# Side-chain swaps in a minibinder against a transcriptional regulator

The target is a transcriptional regulator, or possibly one domain of it: MKNDVPNRREAAGLSQGELAEEVGVTRQTINAIERERYDPSLELAFELADHFDCRIEDLFEPELDGNGSEP

The starting binder is: PLSEVAKRDLKENREDMIKILKKNTGDKAEEAIGMGPEEQVKFFKEKKEKYKDQISDKDLKIMDDTIEDMIEIINQ

Here is the predicted structure of the unmutated complex.
Amino acid sequence: MKNDVPNRREAAGLSQGELAEEVGVTRQTINAIERERYDPSLELAFELADHFDCRIEDLFEPELDGNGSEP
Amino acid sequence: PLSEVAKRDLKENREDMIKILKKNTGDKAEEAIGMGPEEQVKFFKEKKEKYKDQISDKDLKIMDDTIEDMIEIINQ
Repeated sequence: MKNDVPNRREAAGLSQGELAEEVGVTRQTINAIERERYDPSLELAFELADHFDCRIEDLFEPELDGNGSEP
Repeated sequence: PLSEVAKRDLKENREDMIKILKKNTGDKAEEAIGMGPEEQVKFFKEKKEKYKDQISDKDLKIMDDTIEDMIEIINQ
């Protein structure tokens, strides 16, 4: 899942380990999210969005099969 | 040039690799501490290949992901 976590984390001056501590997960979890190899739980997505003072849709771009046919 | 955040991220990546090697193989891999980040990538690739039969599939995947992350940070 595409996301803005690395940009917002770096703007906040946090390493992956420091962000992980702030939101109560492992560094490996933050790394996997940033590398787009793991989609966060809904709860974690809300915690990250709250940490960065934004909405989930501002932080994550879901890989949904929601592009319909052309009109 | 690497930012301070990127330097801390690379330090954390190195620590993760050392933990995996120590856990799976007993190799403390302390040589990596004195290396620059590009040299560390080469070093950890060589250690992964040397010990691949002793490292769990889960930890091999973590090593691969970590090496890729180090490369991306170096090349940013």

All structures and outcomes here are computed predictions, not experimental measurements.

1. Does Val5Gln + Glu68Asp confer improved recognition of the target? In the starting binder, Val5 on helix 1 rests against target Gly13, and Glu68 on helix 4 forms salt bridges with target Arg35 and Arg37. No, predicted recognition worsens, and both swaps are dropped. The variant cannot be placed reliably on the target, so its contacts are unknown. A longer, polar glutamine may fit poorly where valine sat, but this trial cannot separate the swaps.

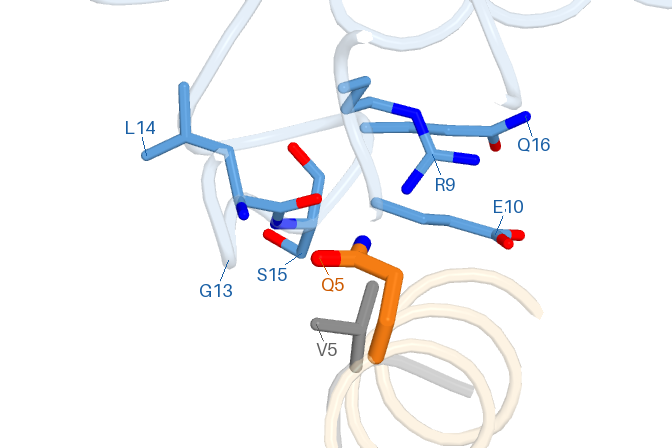
Val5Gln is overlaid on the earlier pose near target Arg9, Glu10 and Gly13 to Gln16, with the old side chain gray, the new one orange and target residues blue. Throughout, dashed lines are the polar contacts of just the one model drawn; the description keeps to bonds found in a majority of the models.

2. Could Asp57Glu cost the binder some of its grip on the target? Asp57, on helix 4, has no lasting contact with it. No, the predicted grip stays about as before, and the starting design stands. Glutamate does not engage the target either, which probably explains why its extra length matters little.

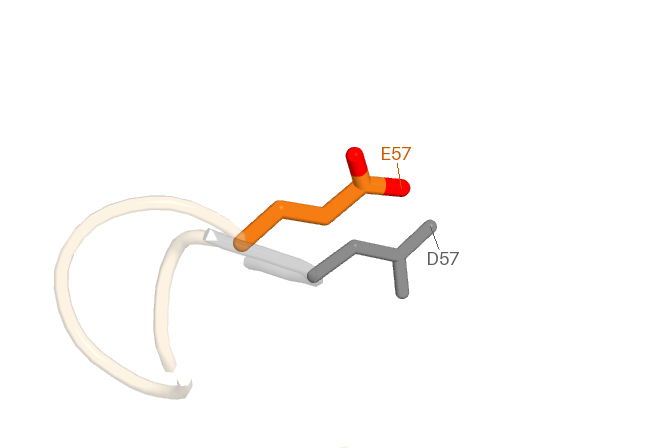
Asp57Glu is shown with no target residue close enough to draw.

3. Does Glu68Tyr make this binder stickier to the target? It replaces the acid that pairs with target Arg35 and Arg37. No, it is predicted to be about equally sticky, so Glu68 stays. Tyrosine finds no steady partner, but binder Asp69 gains a salt bridge to target Arg35. A neighboring acid may therefore cover for the missing one.

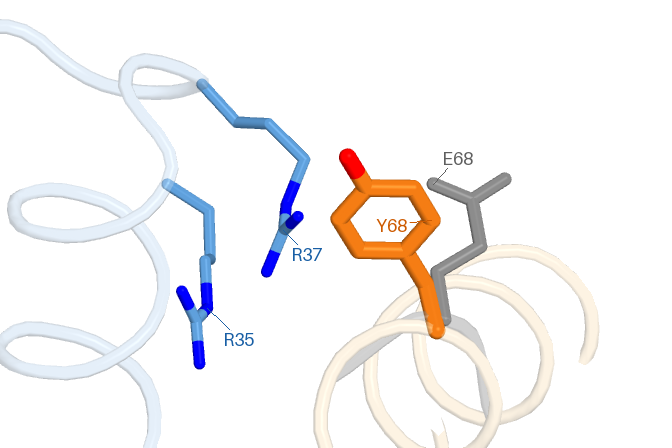
Glu68Tyr is shown beside target Arg35 and Arg37.

4. Does Lys61Ile + Thr66Asn + Glu72Asp confer improved recognition of the target? Along helix 4, Lys61 grazes target Arg37, Thr66 has no steady partner, and Glu72 only brushes target Arg35. Yes, predicted recognition improves greatly, and this becomes the best design so far. Asn66 hydrogen-bonds to target Arg27 and Asn31, Asp72 forms a salt bridge with target Arg35, and Ile61 still only grazes target Arg37. Elsewhere, binder Asp69 gains bonds to target Gln16 and Arg35, while binder Asn13 and Glu68 lose their respective bonds to target Arg27 and Arg37. Asparagine's amide can both donate and accept hydrogen bonds, and removing lysine may ease repulsion near the arginines, but no single swap can be credited.

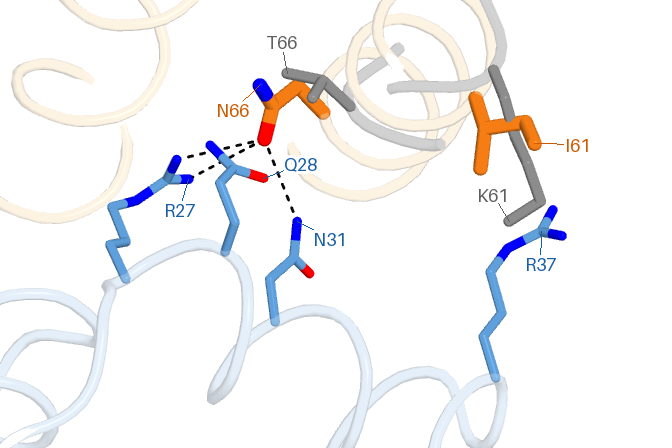
Thr66Asn and Lys61Ile are shown with target Arg27, Gln28, Asn31 and Arg37.

5. Could Arg8Ala + Asn66Ala cost the binder some of its grip? Arg8, on helix 1, hydrogen-bonds to the backbone of target Gly13 and forms a salt bridge with target Glu18, while Asn66 bonds to target Arg27 and Asn31. Yes, the predicted grip loosens sharply, and the pair is discarded. No dependable bound arrangement emerges. Alanine's methyl group cannot replace these polar contacts, a likely cause, though each swap's share is unknown.

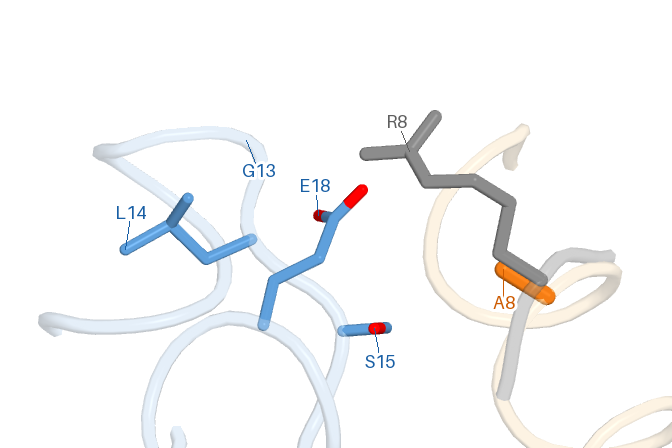
Arg8Ala is shown with target Gly13, Leu14, Ser15 and Glu18.

6. Does Val5Met make this binder stickier? Val5 now nestles against target Gly13 and Leu14. No, it is predicted to be far less sticky, and valine stays. Methionine touches the same residues and also reaches target Glu10, while binder Asp69 loses its hydrogen bond to target Gln16. A long side chain against this target loop may nudge the whole binder out of position, so touching more need not mean fitting better.

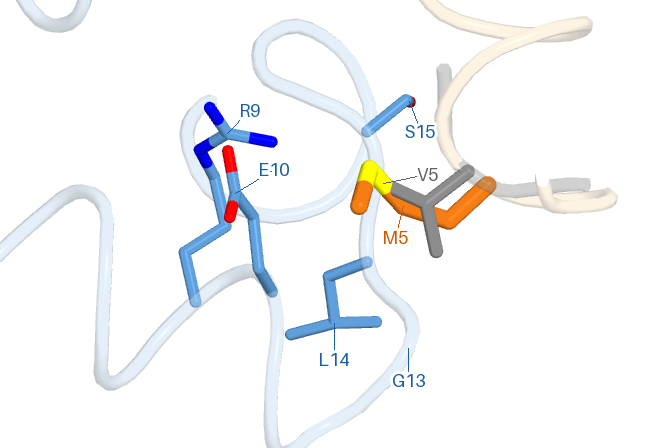
Val5Met is shown with target Arg9, Glu10, Gly13, Leu14 and Ser15.

7. Does Arg8Lys confer improved recognition? Arg8 bonds to the backbone of target Gly13 and lies against target Glu18, pairing with its charge. No; predicted recognition is essentially unaffected, and Arg8 is retained. Lysine keeps the salt bridge, gives up the backbone bond and leans on target Ser15. This suggests that positive charge matters more here than arginine's particular hydrogen bonding.

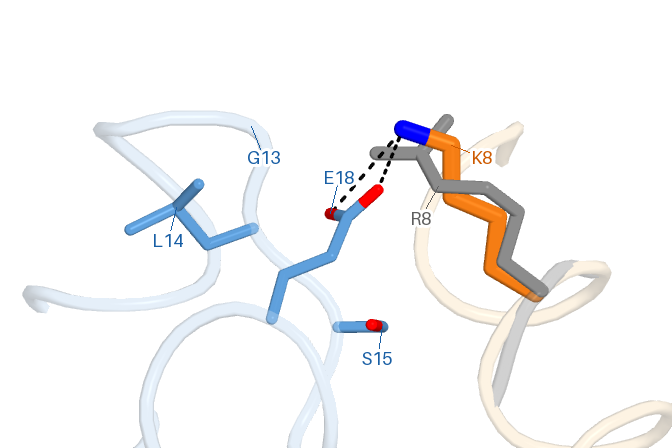
Arg8Lys is shown with target Gly13, Leu14, Ser15 and Glu18.

8. Could Glu12Pro cost the binder some of its grip? Glu12, on helix 1, hydrogen-bonds to the target's Ser15 and Gly17 backbone, and lies along target Arg27 in a salt bridge. Yes, the predicted grip loosens greatly, and the swap is rejected. The variant's placement is too uncertain to reveal contacts. Proline removes the carboxylate and lacks the backbone NH that a helix uses, so lost bonds and a distorted helix could both contribute.

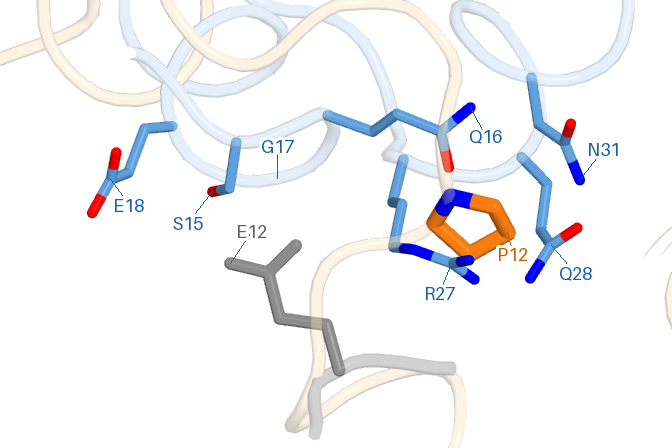
Glu12Pro is overlaid on the earlier pose near target Ser15 to Glu18, Arg27, Gln28 and Asn31.

9. Does Gly36Ser + Lys48Leu make this binder stickier? Neither Gly36, in a loop, nor Lys48, on helix 3, steadily touches the target. Yes, it is predicted to be stickier, and both swaps carry forward. The new residues also lack steady target contacts. Elsewhere, the backbone of binder Asp65 gains a hydrogen bond to target Asn31, and binder Asp69 loses its bond to target Gln16. Binder Glu12 escapes the like charge of target Glu18 but loses its salt bridge to target Arg27. These mixed changes do not explain the gain, which might reflect a subtle effect on the binder's fold.

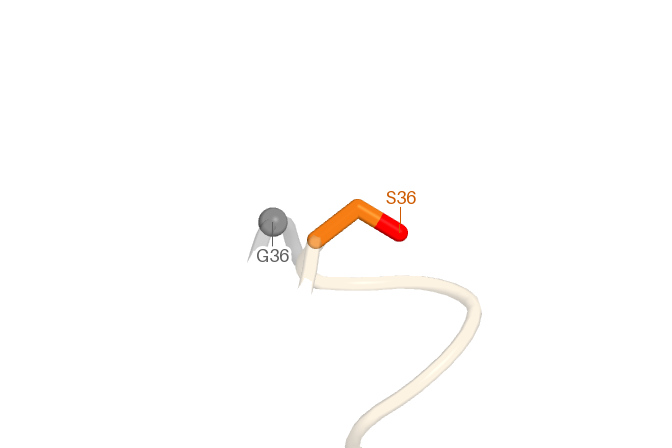
Gly36Ser is shown with no target residue close enough to draw.

10. Does Ser3Gln + Asn13Glu + Asp72Glu confer improved recognition? Ser3, in a loop, has no steady partner, Asn13 on helix 1 skims target Arg27, and Asp72 pairs with target Arg35. No, predicted recognition worsens greatly, and none is kept. Gln3 remains unengaged, Glu13 merely brushes target Gln16 and Arg27, and Glu72 loses the salt bridge. Binder Glu12 is also back near target Glu18. Lost pairing and crowded negative charge may both hurt, but the swaps are not tested separately.

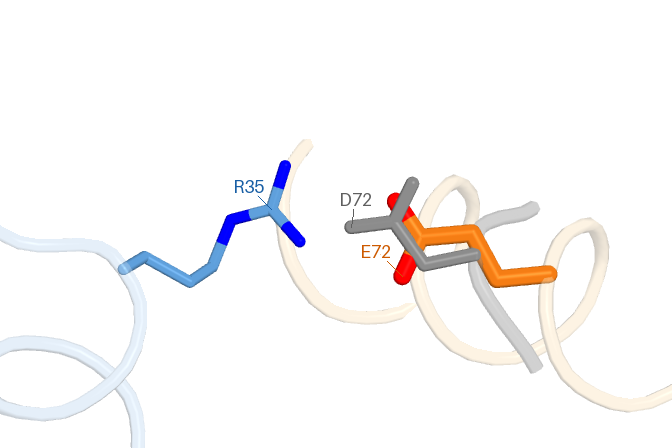
Asp72Glu is shown beside target Arg35.

11. Could Ile61Leu cost the binder some of its grip? Ile61 makes only glancing contact with target Arg37. No, the predicted grip stays much as before, and isoleucine remains. Leucine settles more fully against that arginine, but the two similarly sized hydrophobic side chains seem interchangeable here.

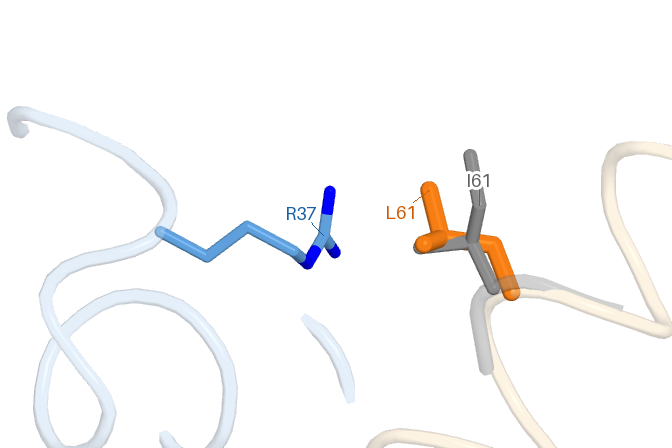
Ile61Leu is shown beside target Arg37.

12. Does Ile62Met make this binder stickier? Ile62, on helix 4, sits against target Gln28. No, it is modelled as about equally sticky, and the swap is set aside. Methionine makes the same contact, suggesting that this spot accepts nonpolar side chains of different shapes.

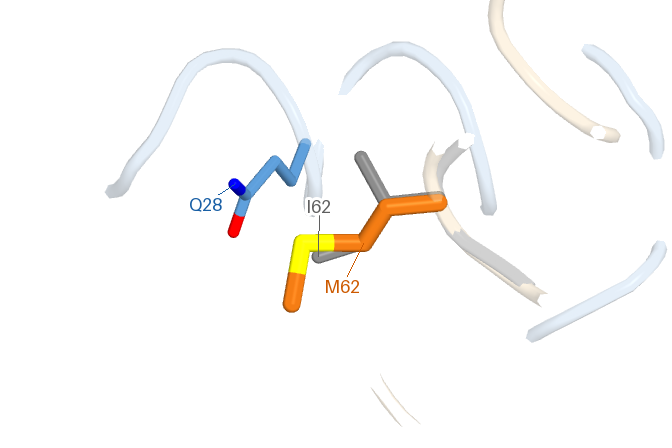
Ile62Met is shown beside target Gln28.

13. Does Asp69His confer improved recognition? In the best design so far, Asp69 on helix 4 rests against target Asn31. Yes, predicted recognition improves, and the swap carries forward. Histidine lies against target Gln16 and hydrogen-bonds to it. As the only swap, it earns the credit, probably because its ring offers both a packing surface and a bonding partner for the glutamine's amide.

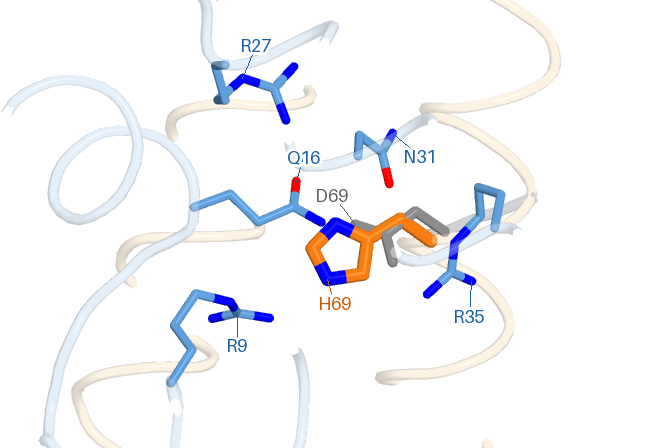
Asp69His is shown with target Arg9, Gln16, Arg27, Asn31 and Arg35.

14. Could Ile61Glu + His69Glu + Asp72Glu cost the binder some of its grip? Ile61 now lies against target Arg37, His69 engages target Gln16, and Asp72 pairs with target Arg35. Yes, the predicted grip loosens, and all three are dropped. Glu61 has no steady contact, while Glu72 keeps the salt bridge. Glu69 hydrogen-bonds to target Gln16, pairs with target Arg27 and touches target Asn31, and binder Glu68 regains its bridge to target Arg37. The added salt bridges may not repay the lost isoleucine and histidine packing, since charged groups must shed water to pair.

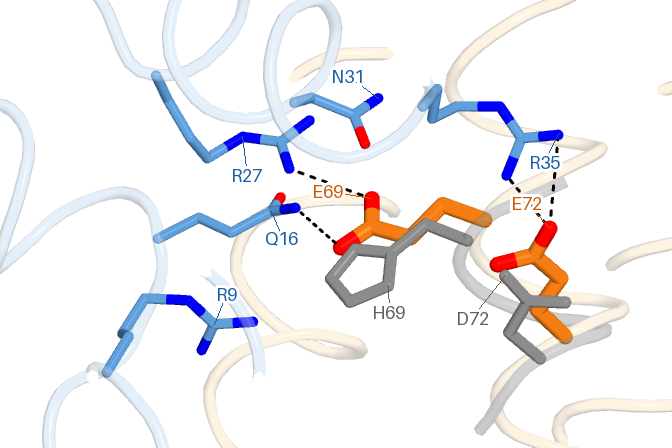
His69Glu and Asp72Glu are shown with target Arg9, Gln16, Arg27, Asn31 and Arg35.

15. Does Asn66Trp + His69Asn make this binder stickier? Asn66 hydrogen-bonds to target Arg27 and Asn31, and His69 to target Gln16. No, it is predicted to be far less sticky, and neither swap is kept. Tryptophan presses against target Arg27, Gln28 and Asn31 without those bonds, and Asn69 scarcely reaches target Gln16, Asn31 and Arg35. Helix 1 contacts also shift, with binder Asp16 losing its hydrogen bond to target Gln28. Bulk seems a poor substitute for well-placed polar groups, though either swap could dominate.

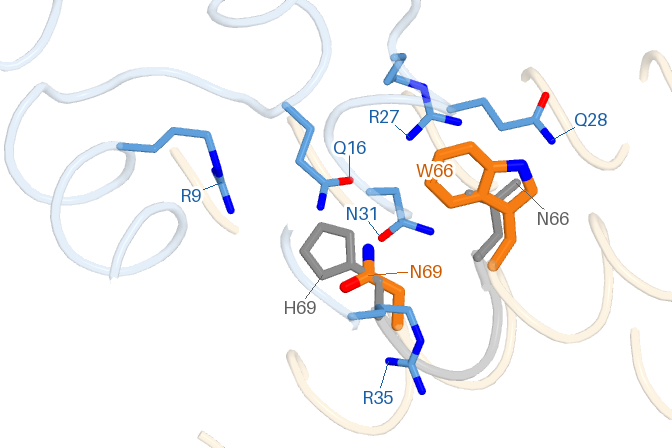
Asn66Trp and His69Asn are shown with target Arg9, Gln16, Arg27, Gln28, Asn31 and Arg35.

16. Does Arg8Lys + His69Glu + Asp72Glu confer improved recognition? Arg8 engages target Gly13 and Glu18, His69 meets target Gln16, and Asp72 pairs with target Arg35. No, predicted recognition worsens, and the best design so far stands. Lys8 and Glu72 preserve the salt bridges, while Glu69 again bonds to target Gln16 and Arg27 without histidine's packing against the glutamine. Since Arg8Lys alone changes little in trial 7, the likelier cause lies in the two swaps shared with trial 14.

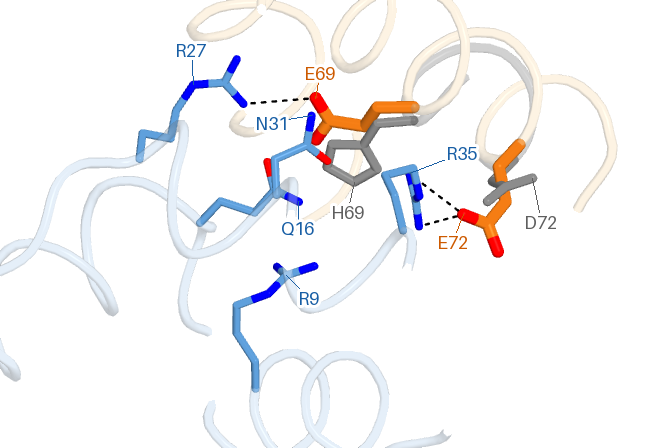
His69Glu and Asp72Glu are shown in this variant with target Arg9, Gln16, Arg27, Asn31 and Arg35.

The best design overall comes from trial 13, carries Gly36Ser + Lys48Leu + Lys61Ile + Thr66Asn + Asp69His + Glu72Asp, and is predicted to bind far better than the start, with a confidently modelled interface: PLSEVAKRDLKENREDMIKILKKNTGDKAEEAIGMSPEEQVKFFKEKLEKYKDQISDKDLIIMDDNIEHMIDIINQ

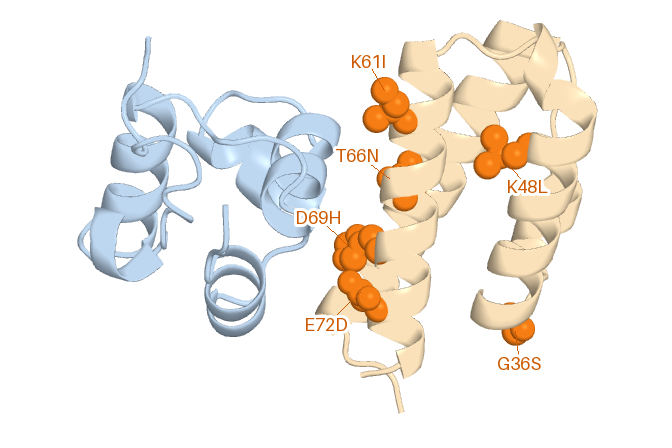
The final complex is shown with the target pale blue, the binder pale orange and side chains that differ from the start as orange spheres.

The predictions favor a largely polar interface carried by binder helices 1 and 4. On helix 1, they favor compact valine at position 5 against target Gly13 and Leu14, a positive charge at 8 for target Glu18, and glutamate at 12 for target Ser15 and Gly17. Binder Asp9 and Asp16 pair with target Arg9 and Arg27 respectively, though neither is varied.

On helix 4, they favor nonpolar side chains at 61 and 62, asparagine at 66 for target Arg27 and Asn31, and histidine at 69 for target Gln16. Acids at 65, 68 and 72 face target Arg35 and Arg37, although the one at 68 is replaceable in the starting design. The preferences at 61, 66 and 72, where aspartate fares better than glutamate, rest on combined swaps. The predictions argue against long side chains at 5, proline at 12, stripping 8 and 66 to alanine together, and trading the contacts of Ile61, Asn66 and His69 for sheer bulk or extra negative charge.